A surface that mixes lysines and acidic side chains with small nonpolar patches and exposed backbone asks a binder to match charge, shape and hydrogen bonding all at once. Here that surface belongs to a malyl-CoA thioesterase protein from Alphaproteobacteria, possibly a single domain of it, and the binder is an antibody Fv. All structures and binding outcomes are predictions, with no experiments behind them.

Target sequence: MSDLVNLGAEAKVKYLDGDFIIEIPGTHVFCAVTGKPILMEMLRYWNVDLQEPYIDAAASLQAEQQRQLPDT

Starting Fv: VH: EVQLEESGGGLVTPGGSLRLSCAASGYTFDSYWMSWVRQTPEKRLEWVAFIHSEVDLTSYPDTVKGRFTISRDDAKNTLYLQMSSLQSEDTAMYYCTRYEGTNLRYWGRGTTLTVSS VL: QAVVTQESALTTSPGETVTLTCRSSTGAVTTYDSANWVQEKPDHLFTGLIGATSRRFAGVPVRFSGSLIGGKAALTITGAQTEDEAIYFCALRDSVQWVFGGGTKLTVL

Computed backbone of the complex, before any changes:
């Protein structure tokens, strides 16, 4: 049975430098880059200024590289 | 270049069935969320189906739940919407959309469904 | 269940700043609603402009910006151009589900 069959409600989270606050409880958030669900106990990567979570270091790096592209 | 092309629209009588297709190119198909969104004759947009990139997660609004099924064939880079028990209220232009992250970024040109007796 | 409400029409002139708003019947719009803004131009040409309240997609002109103002999502066009004449929809997200506003017809004269 896939763990994702039992995926519950999405949490609402405020990200801080070195920590985060769960404002509305849930089982997961979605990675801002990949859309993959991140179980709350596995959440390790986020951007405070953008308030975005990332599933892993590769997604976090991809988001940083996108920020360095020129806006036009 | 991301390209999305819907097809399979047409005229159906109430109670009928139809499958829409969306051919996708210009990206790695299996990596992105996708949805179907429709625009009614009154020009209102309604989200009607969602499918996740890699997990078995789909979602529908109550208005179509049980009648519409979204699916994807990653080998063919194609998104589908199987529609059954069609009613006049389902008449609309149907768009497939590809997300960027969790946001609705790219839209196709649409395919028209008309449900009329 | 939520009803998302936008101005039905707005008129501006080239070079002017115009702000379109997006309100939810259930309360103030927050970053958790992840507001998206979508542009429809003639012949059914839909394009995403803004996601996650304020994230402008690559390739979208910098004159478009997204924000929250007074409990509403807002799309601001700073220095409107004639090609910005279009219909603009906002959409609010809960988990993976969306509710769209009725769209604002922007005329640039």
């Amino acid at each position: 049975m896939s763990d994702l069959v039992n995926l519950g409600a999405e949490a609402k989270v405020k990200y801080l430098d070195g920590d985060f606050i769960i404002e509305i409880p849930g089982t997961h958030v979605f990675c801002a880059v990949t859309g993959k669900p991140i179980l709350m106990e596995m959440l390790r990567y986020w951007n405070v200024d953008l308030q975005e979570p990332y599933i892993d270091a590769a997604a976090s790096l991809q988001a940083e590289q996108q920020r360095q592209l020129p806006d036009t | 270049e991301v390209q999305l092309e819907e097809s399979g629209g047409g005229l159906v009588t109430p109670g009928g069935s139809l499958r829409l297709s969306c051919a996708a190119s210009g990206y790695t198909f299996d990596s992105y969320w996708m949805s179907w969104v429709r625009q009614t004759p009154e020009k209102r947009l309604e989200w009607v189906a969602f499918i996740h990139s890699e997990v078995d997660l789909t979602s529908y609004p109550d208005t179509v739940k049980g009648r519409f099924t979204i699916s994807r064939d990653d080998a063919k880079n194609t998104l589908y919407l199987q529609m059954s028990s069609l009613q006049s209220e389902d008449t609309a232009m149907y768009y497939c959309t590809r997300y960027e992250g969790t946001n609705l970024r790219y839209w196709g040109r649409g395919t028209t469904l008309t449900v009329s007796s | 269940q939520a009803v998302v409400t936008q101005e039905s029409a707005l008129t501006t002139s080239p070079g002017e700043t115009v702000t379109l708003t997006c309100r939810s019947s259930t309360g103030a719009v927050t970053t958790y609603d992840s507001a998206n803004w979508v542009q429809e131009k003639p012949d059914h040409l839909f394009t995403g402009l803004i996601g996650a309240t304020s994230r402008r997609f690559a390739g979208v002109p910098v004159r478009f910006s997204g924000s929250l103002i007074g409990g509403k999502a807002a799309l601001t066009i700073t220095g409107a151009q004639t090609e910005d004449e279009a219909i603009y929809f906002c959409a609010l997200r809960d988990s993976v589900q969306w509710v769209f506003g009725g769209g604002t017809k922007l005329t640039v004269l």

Binder residues are marked VH or VL, and unmarked residues belong to the target. Numbering runs sequentially along each chain, without an antibody scheme. Each round mutates the parent sequence, meaning the best design so far.

Round 1 makes VL Y32V in CDR-L1, where the tyrosine lies against K12, V13 and E23 and hydrogen bonds to E23. One would expect this variant to bind about as tightly as the parent sequence, which stays in place. Valine keeps only the K12 contact, and VH E54 gains packing against K36. The bond to E23 appears dispensable in this setting.

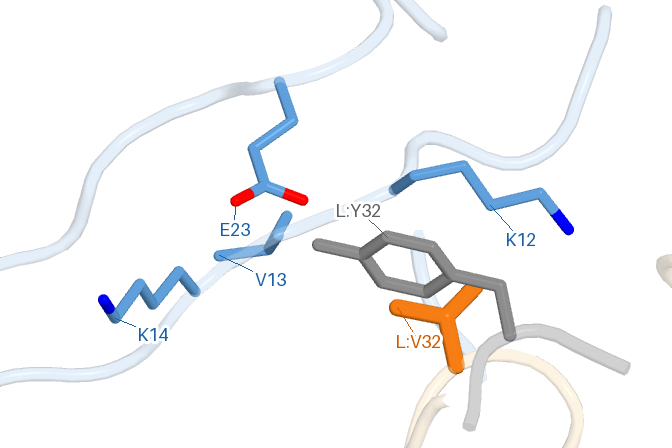
VL Y32V, with the old side chain gray, the new one orange and target residues K12, V13, K14 and E23 blue. The close-ups each come from a single predicted structure, whose polar contacts are dashed; only those that persist from model to model count as bonds in the text.

Round 2 combines VH E54K with VL Y32H/S95A. Besides the tyrosine, this replaces a CDR-H2 glutamate salt-bridged to K36 and a CDR-L3 serine that grazes E10 and F30. Upon these mutations, the complex is predicted to form far less readily, and they are dropped. No reliable binding arrangement emerges. Repulsion between the new lysine and K36 is plausible, but is not tested alone.

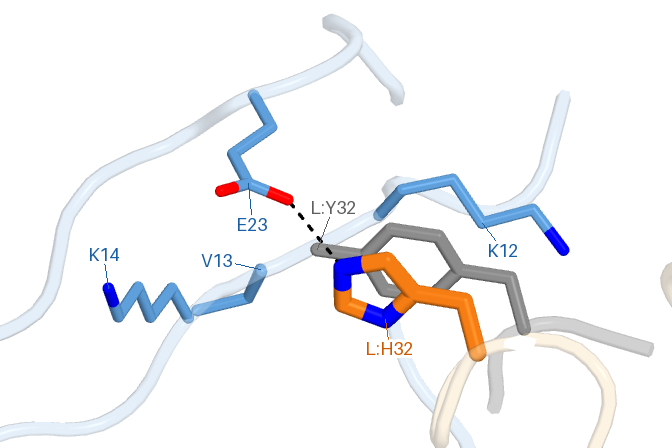
VL Y32H beside K12, V13, K14 and E23.

Round 3 tries VL R55H/S95G, changing the same serine and a CDR-L2 arginine that pairs with E52. For this pair, the model expects binding to fall, so the parent sequence stands. Histidine finds no lasting partner, and glycine only brushes E10. The lost salt bridge or a more flexible CDR-L3 could be responsible.

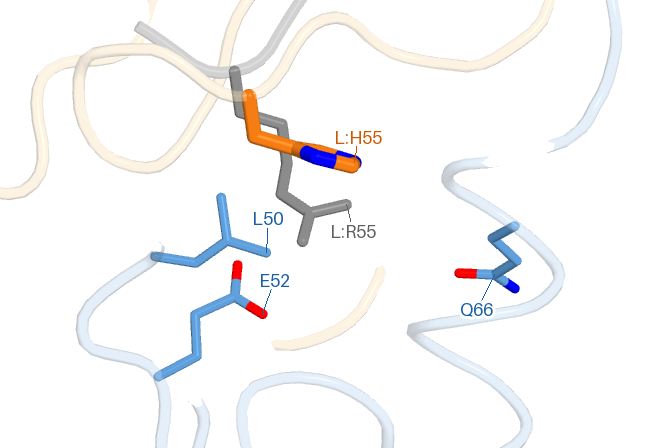
VL R55H with L50, E52 and Q66.

Round 4 joins VH S31A/G101K to VL S95N. All the original residues make light contact: VH S31 in CDR-H1 with T34, VH G101 in CDR-H3 with A32 and V33, and VL S95 with E10 and F30. One would expect the variant to bind far more weakly, and it is set aside. Alanine loses touch with the target, lysine rests on A32, and asparagine hydrogen bonds with G8, E10 and H28. The Fv also shifts, bringing VL D94 near the like-charged E10, which may help to outweigh the added bonds.

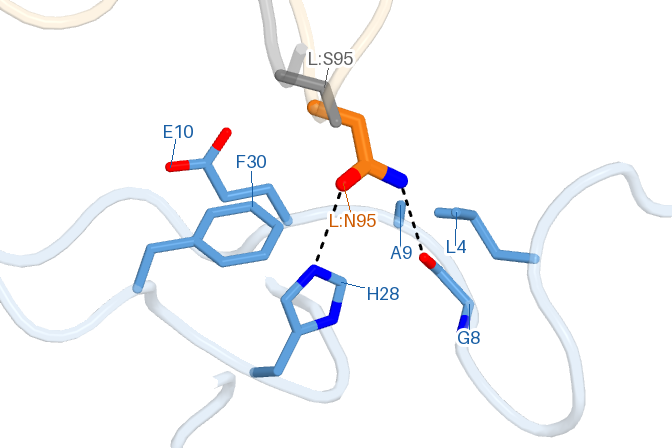
VL S95N among G8, A9, E10, H28 and F30.

Round 5 makes VH E54D/V55I/T102P. The glutamate pairs with K36, the neighboring valine has no steady partner, and the CDR-H3 threonine skims F30, C31 and A32. Upon these mutations, the complex is expected to form much less readily, and none is kept. The Fv cannot be placed with confidence. Aspartate's shorter reach or proline's constraint on the loop might contribute.

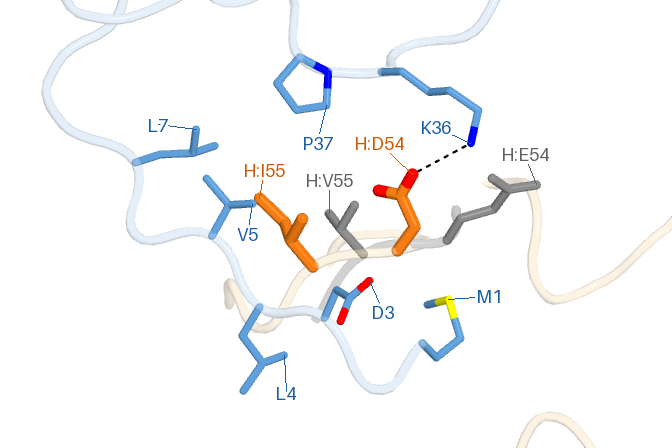
VH E54D/V55I with L4, L7, K36 and P37.

Round 6 makes VL S34Q, at a CDR-L1 position with no consistent target contact. For this mutation, the model expects binding to rise, and it enters the parent sequence. Glutamine makes no steady contact either, and the salt bridge from VL R93 to E10 is lost. The contacts do not explain the gain.

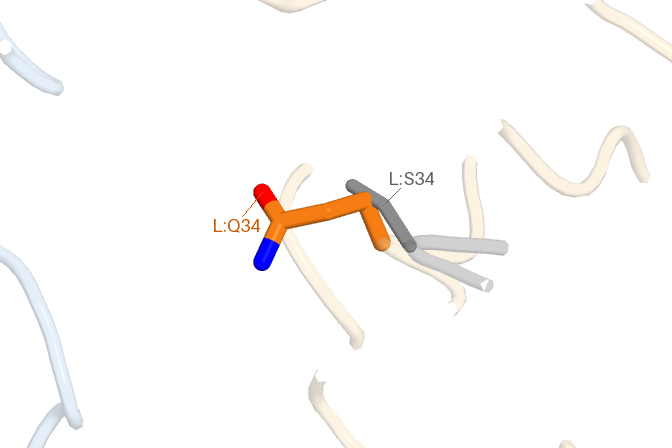
VL S34Q, with no target residue near enough to draw.

Round 7 tests VL S95T, where the serine now hydrogen bonds to E10 through its backbone. One would expect the variant to bind more weakly than the parent sequence, so serine stays. Threonine keeps that bond, but VL D94 loses its salt bridge to K12 and VL Y32 its bond to the K14 backbone. The branched side chain may disturb the surrounding loops.

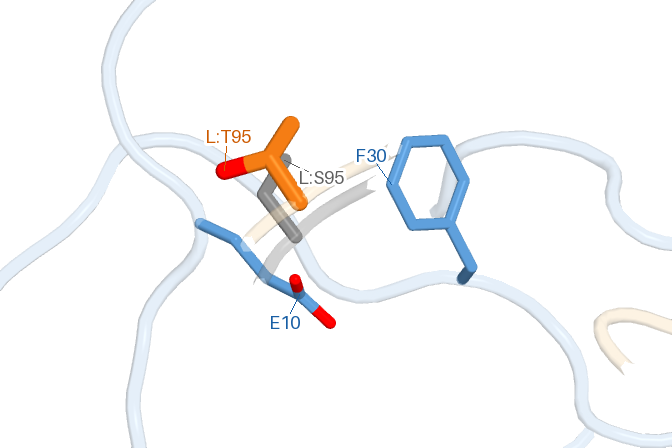
VL S95T next to E10 and F30.

Round 8 makes VL Y32G. In this parent sequence, the tyrosine supplements its original contacts with hydrogen bonds to the V13 and K14 backbone. Upon its removal, the complex is predicted to form less readily, and tyrosine is retained. Glycine scarcely reaches K12, and VL R56 loses its salt bridge to D71. Since valine is tolerated in round 1, albeit in an earlier background, packing against K12 may be what matters most here.

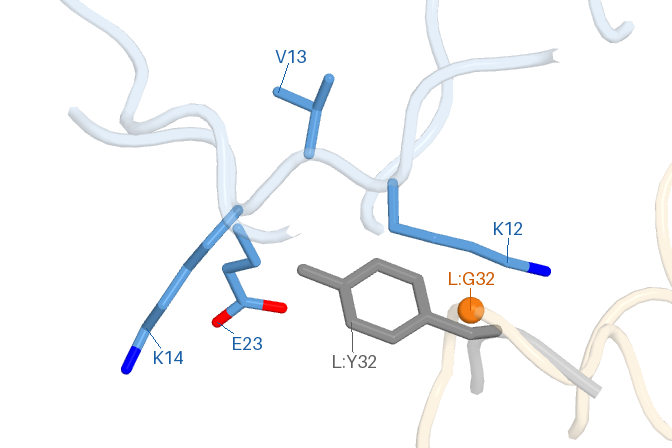
VL Y32G beside K12, V13, K14 and E23.

Round 9 pairs VH L57N with VL R93V. The CDR-H2 leucine lightly touches L7 and F30, as the CDR-L3 arginine does E10. For this pair, the model expects binding to fall steeply, and both are discarded. No dependable complex is found. Losing nonpolar surface near F30 or positive charge near E10 could matter, faint as those contacts are.

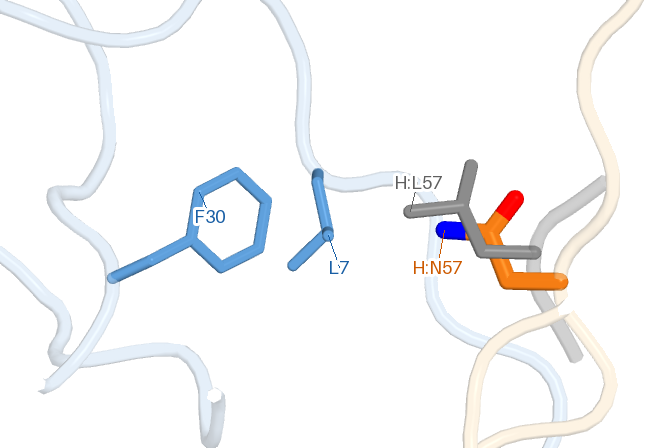
VH L57N laid onto the parent's pose, near L7 and F30.

Round 10 combines VH T102M with VL S95K. The threonine sits at the edge of F30, C31, A32 and G35, while the serine's backbone bonds to E10. One would expect much weaker binding, and the parent sequence is unchanged. The variant has no well-defined placement, perhaps because one or both long side chains crowd positions suited to small ones.

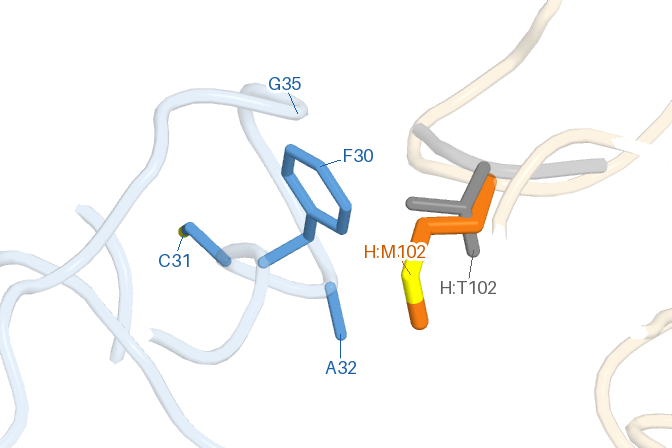
VH T102M with F30, C31, A32 and G35.

Round 11 makes VH H52L/S53T in CDR-H2, where histidine hydrogen bonds to the G35 backbone and serine grazes T34. Upon these mutations, the complex is predicted to form more readily, and both are carried forward. Leucine settles against P37, while threonine has no steady contact. The Fv shifts so that VH L57 and VL V96 meet L4, although VH V55 leaves P37 and VL Y32 loses its bond to K14. Better nonpolar packing plausibly outweighs the lost hydrogen bonds, but neither mutation can be credited alone.

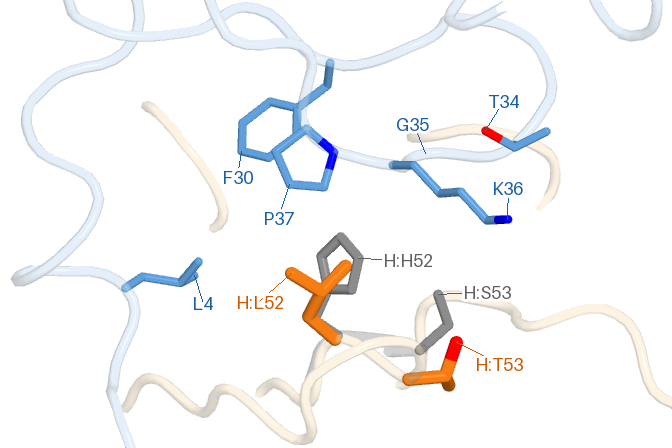
VH H52L/S53T with L4, T34, G35, K36 and P37.

Round 12 joins VH W33V/F50W to VL R55Y. The CDR-H1 tryptophan covers F30 and G35 and bonds to the G35 backbone, the CDR-H2 phenylalanine contacts L4, and the arginine pairs with E52. For this set, the model expects binding to rise, and the variant becomes the parent sequence. VH V33 keeps contact with G35, VH W50 lies against L4, and VL Y55 has no lasting partner. VH L52 now reaches K36, VH G101 bonds backbone to backbone with target V33, and VL R93 regains E10. Shrinking one side chain while enlarging another may let VH seat more closely.

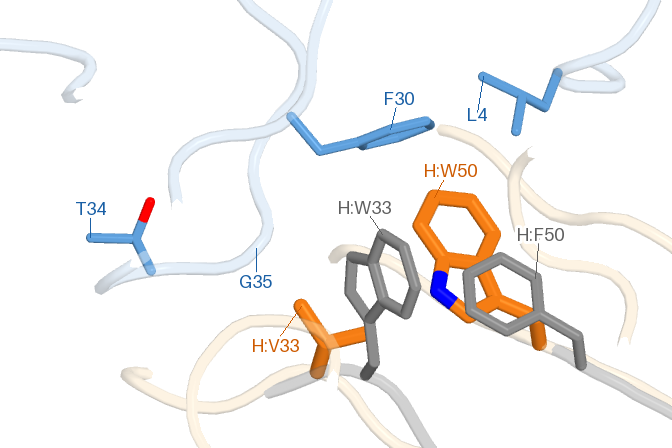
VH W33V/F50W with L4, F30, T34 and G35.

Round 13 tries VH L57Q with VL S95D/V96T. The leucine contacts S2 and L4, the serine bonds to E10, and the valine lies against L4 and F30. One would expect this variant to bind far more weakly, and it is not adopted. No trustworthy pose results. Polar groups around L4 and an added negative charge near E10 are both reasonable suspects.

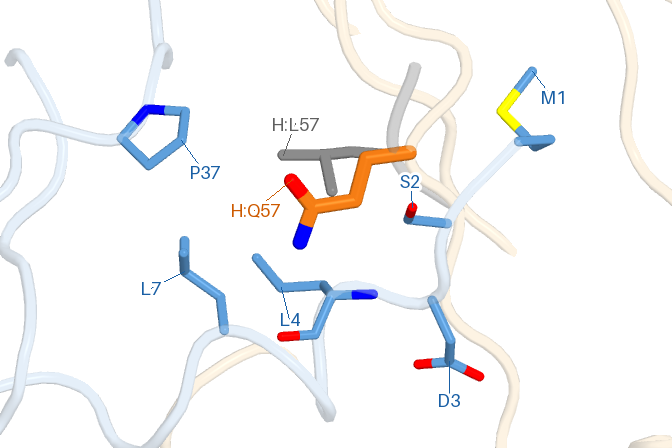
VH L57Q laid onto the parent's pose, near S2, L4, L7 and P37.

Round 14 makes the reversion VH W50F, where tryptophan rests on L4. Upon this mutation, the complex is predicted to form far less readily, so tryptophan stays. Phenylalanine still touches L4, and VL D94 no longer sits close to E10, but the backbone bond between VH G101 and target V33 disappears. The larger ring may support that close seating, at least with valine at VH 33.

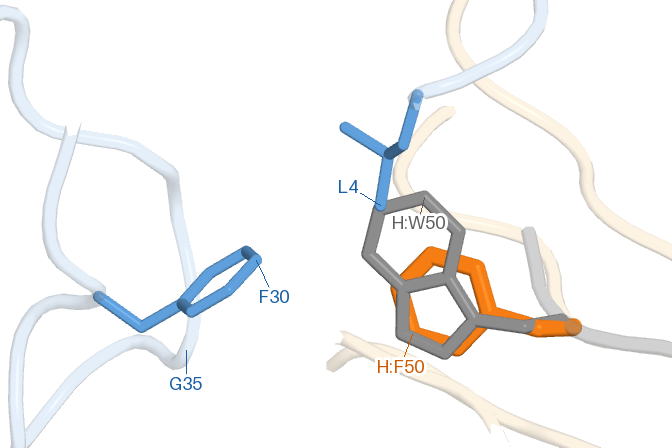
VH W50F with L4, F30 and G35.

Round 15 makes VH G101Y, replacing the glycine whose backbone bonds to target V33. For this mutation, the model expects binding to fall sharply, and glycine is kept. The Fv finds no convincing position. There is probably little room for a large side chain here, which would also fit the lysine variant of round 4.

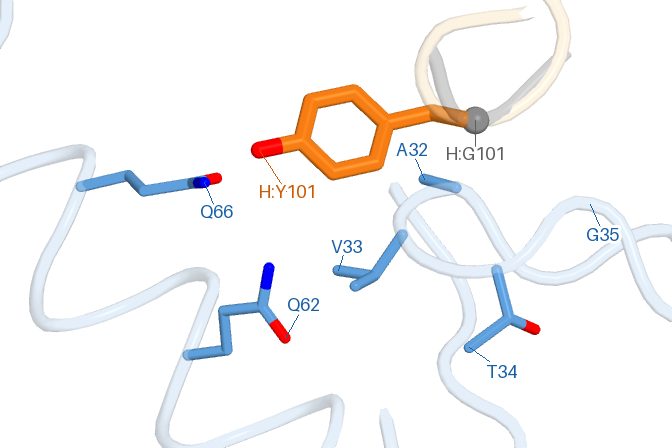
VH G101Y laid onto the parent's pose, near target A32, V33, T34 and G35.

Round 16 combines VH V33W/L52H with VL Y32G. The valine touches G35, the leucine K36 and P37, and the tyrosine K12, V13 and E23. One would expect far weaker binding, and the parent sequence holds. The restored tryptophan and histidine both bond to the G35 backbone, and VL Y55 reaches Q66. However, glycine hardly meets K12, VH L57 leaves S2, and VH T58 loses its contact with M1 and its backbone bond to S2. Loosening the target's N-terminus may add to the cost of the glycine seen in round 8.

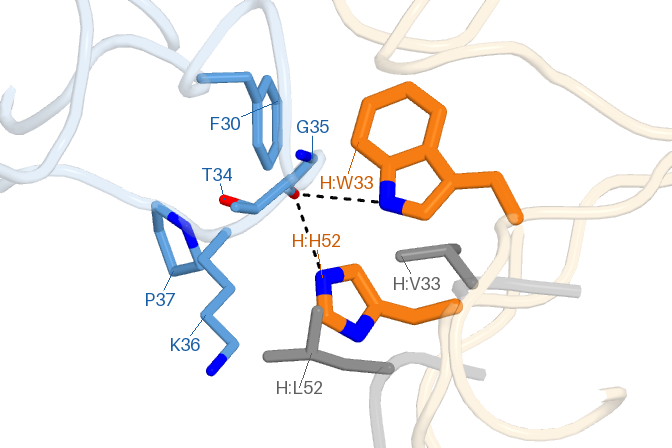
VH V33W/L52H with F30, T34, G35, K36 and P37.

The best design overall comes from round 12. It carries VH W33V/F50W/H52L/S53T and VL S34Q/R55Y, has a confidently modelled interface, and is predicted to bind far better than the starting Fv.

Final Fv: VH: EVQLEESGGGLVTPGGSLRLSCAASGYTFDSYVMSWVRQTPEKRLEWVAWILTEVDLTSYPDTVKGRFTISRDDAKNTLYLQMSSLQSEDTAMYYCTRYEGTNLRYWGRGTTLTVSS VL: QAVVTQESALTTSPGETVTLTCRSSTGAVTTYDQANWVQEKPDHLFTGLIGATSYRFAGVPVRFSGSLIGGKAALTITGAQTEDEAIYFCALRDSVQWVFGGGTKLTVL

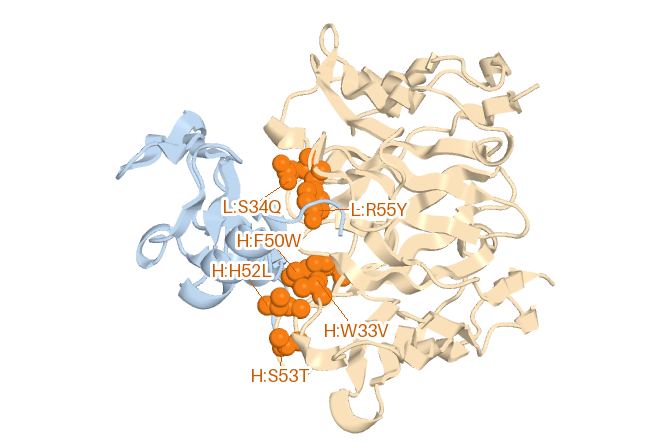
The whole final complex, with the target pale blue, the binder pale orange and side chains that differ from the start as orange spheres.

The predictions favor a binder that surrounds the target's L4, F30 and P37 with nonpolar side chains: tryptophan at VH 50, leucines at VH 52 and VH 57, and valine at VL 96, alongside a small valine at VH 33. Of these, only the tryptophan is tested alone. They also favor close backbone pairing, from VH T58 to S2 and L4 and from a glycine at VH 101 to target V33.

On the charged part of the site, VL 32 needs a side chain able to pack against K12, VL 95 does best as serine, and VL R56 and VL R93 pair with D71 and E10. Glutamine at VL 34 helps for reasons the contacts leave unclear. The changes to avoid are bulk at VH 101, a smaller ring at VH 50, glycine at VL 32 and threonine at VL 95. Combined mutations also warn, less conclusively, against polar replacements around L4 and against changing VH E54 or VH T102. Extra hydrogen bonds alone do not ensure better predicted binding when the surrounding fit suffers.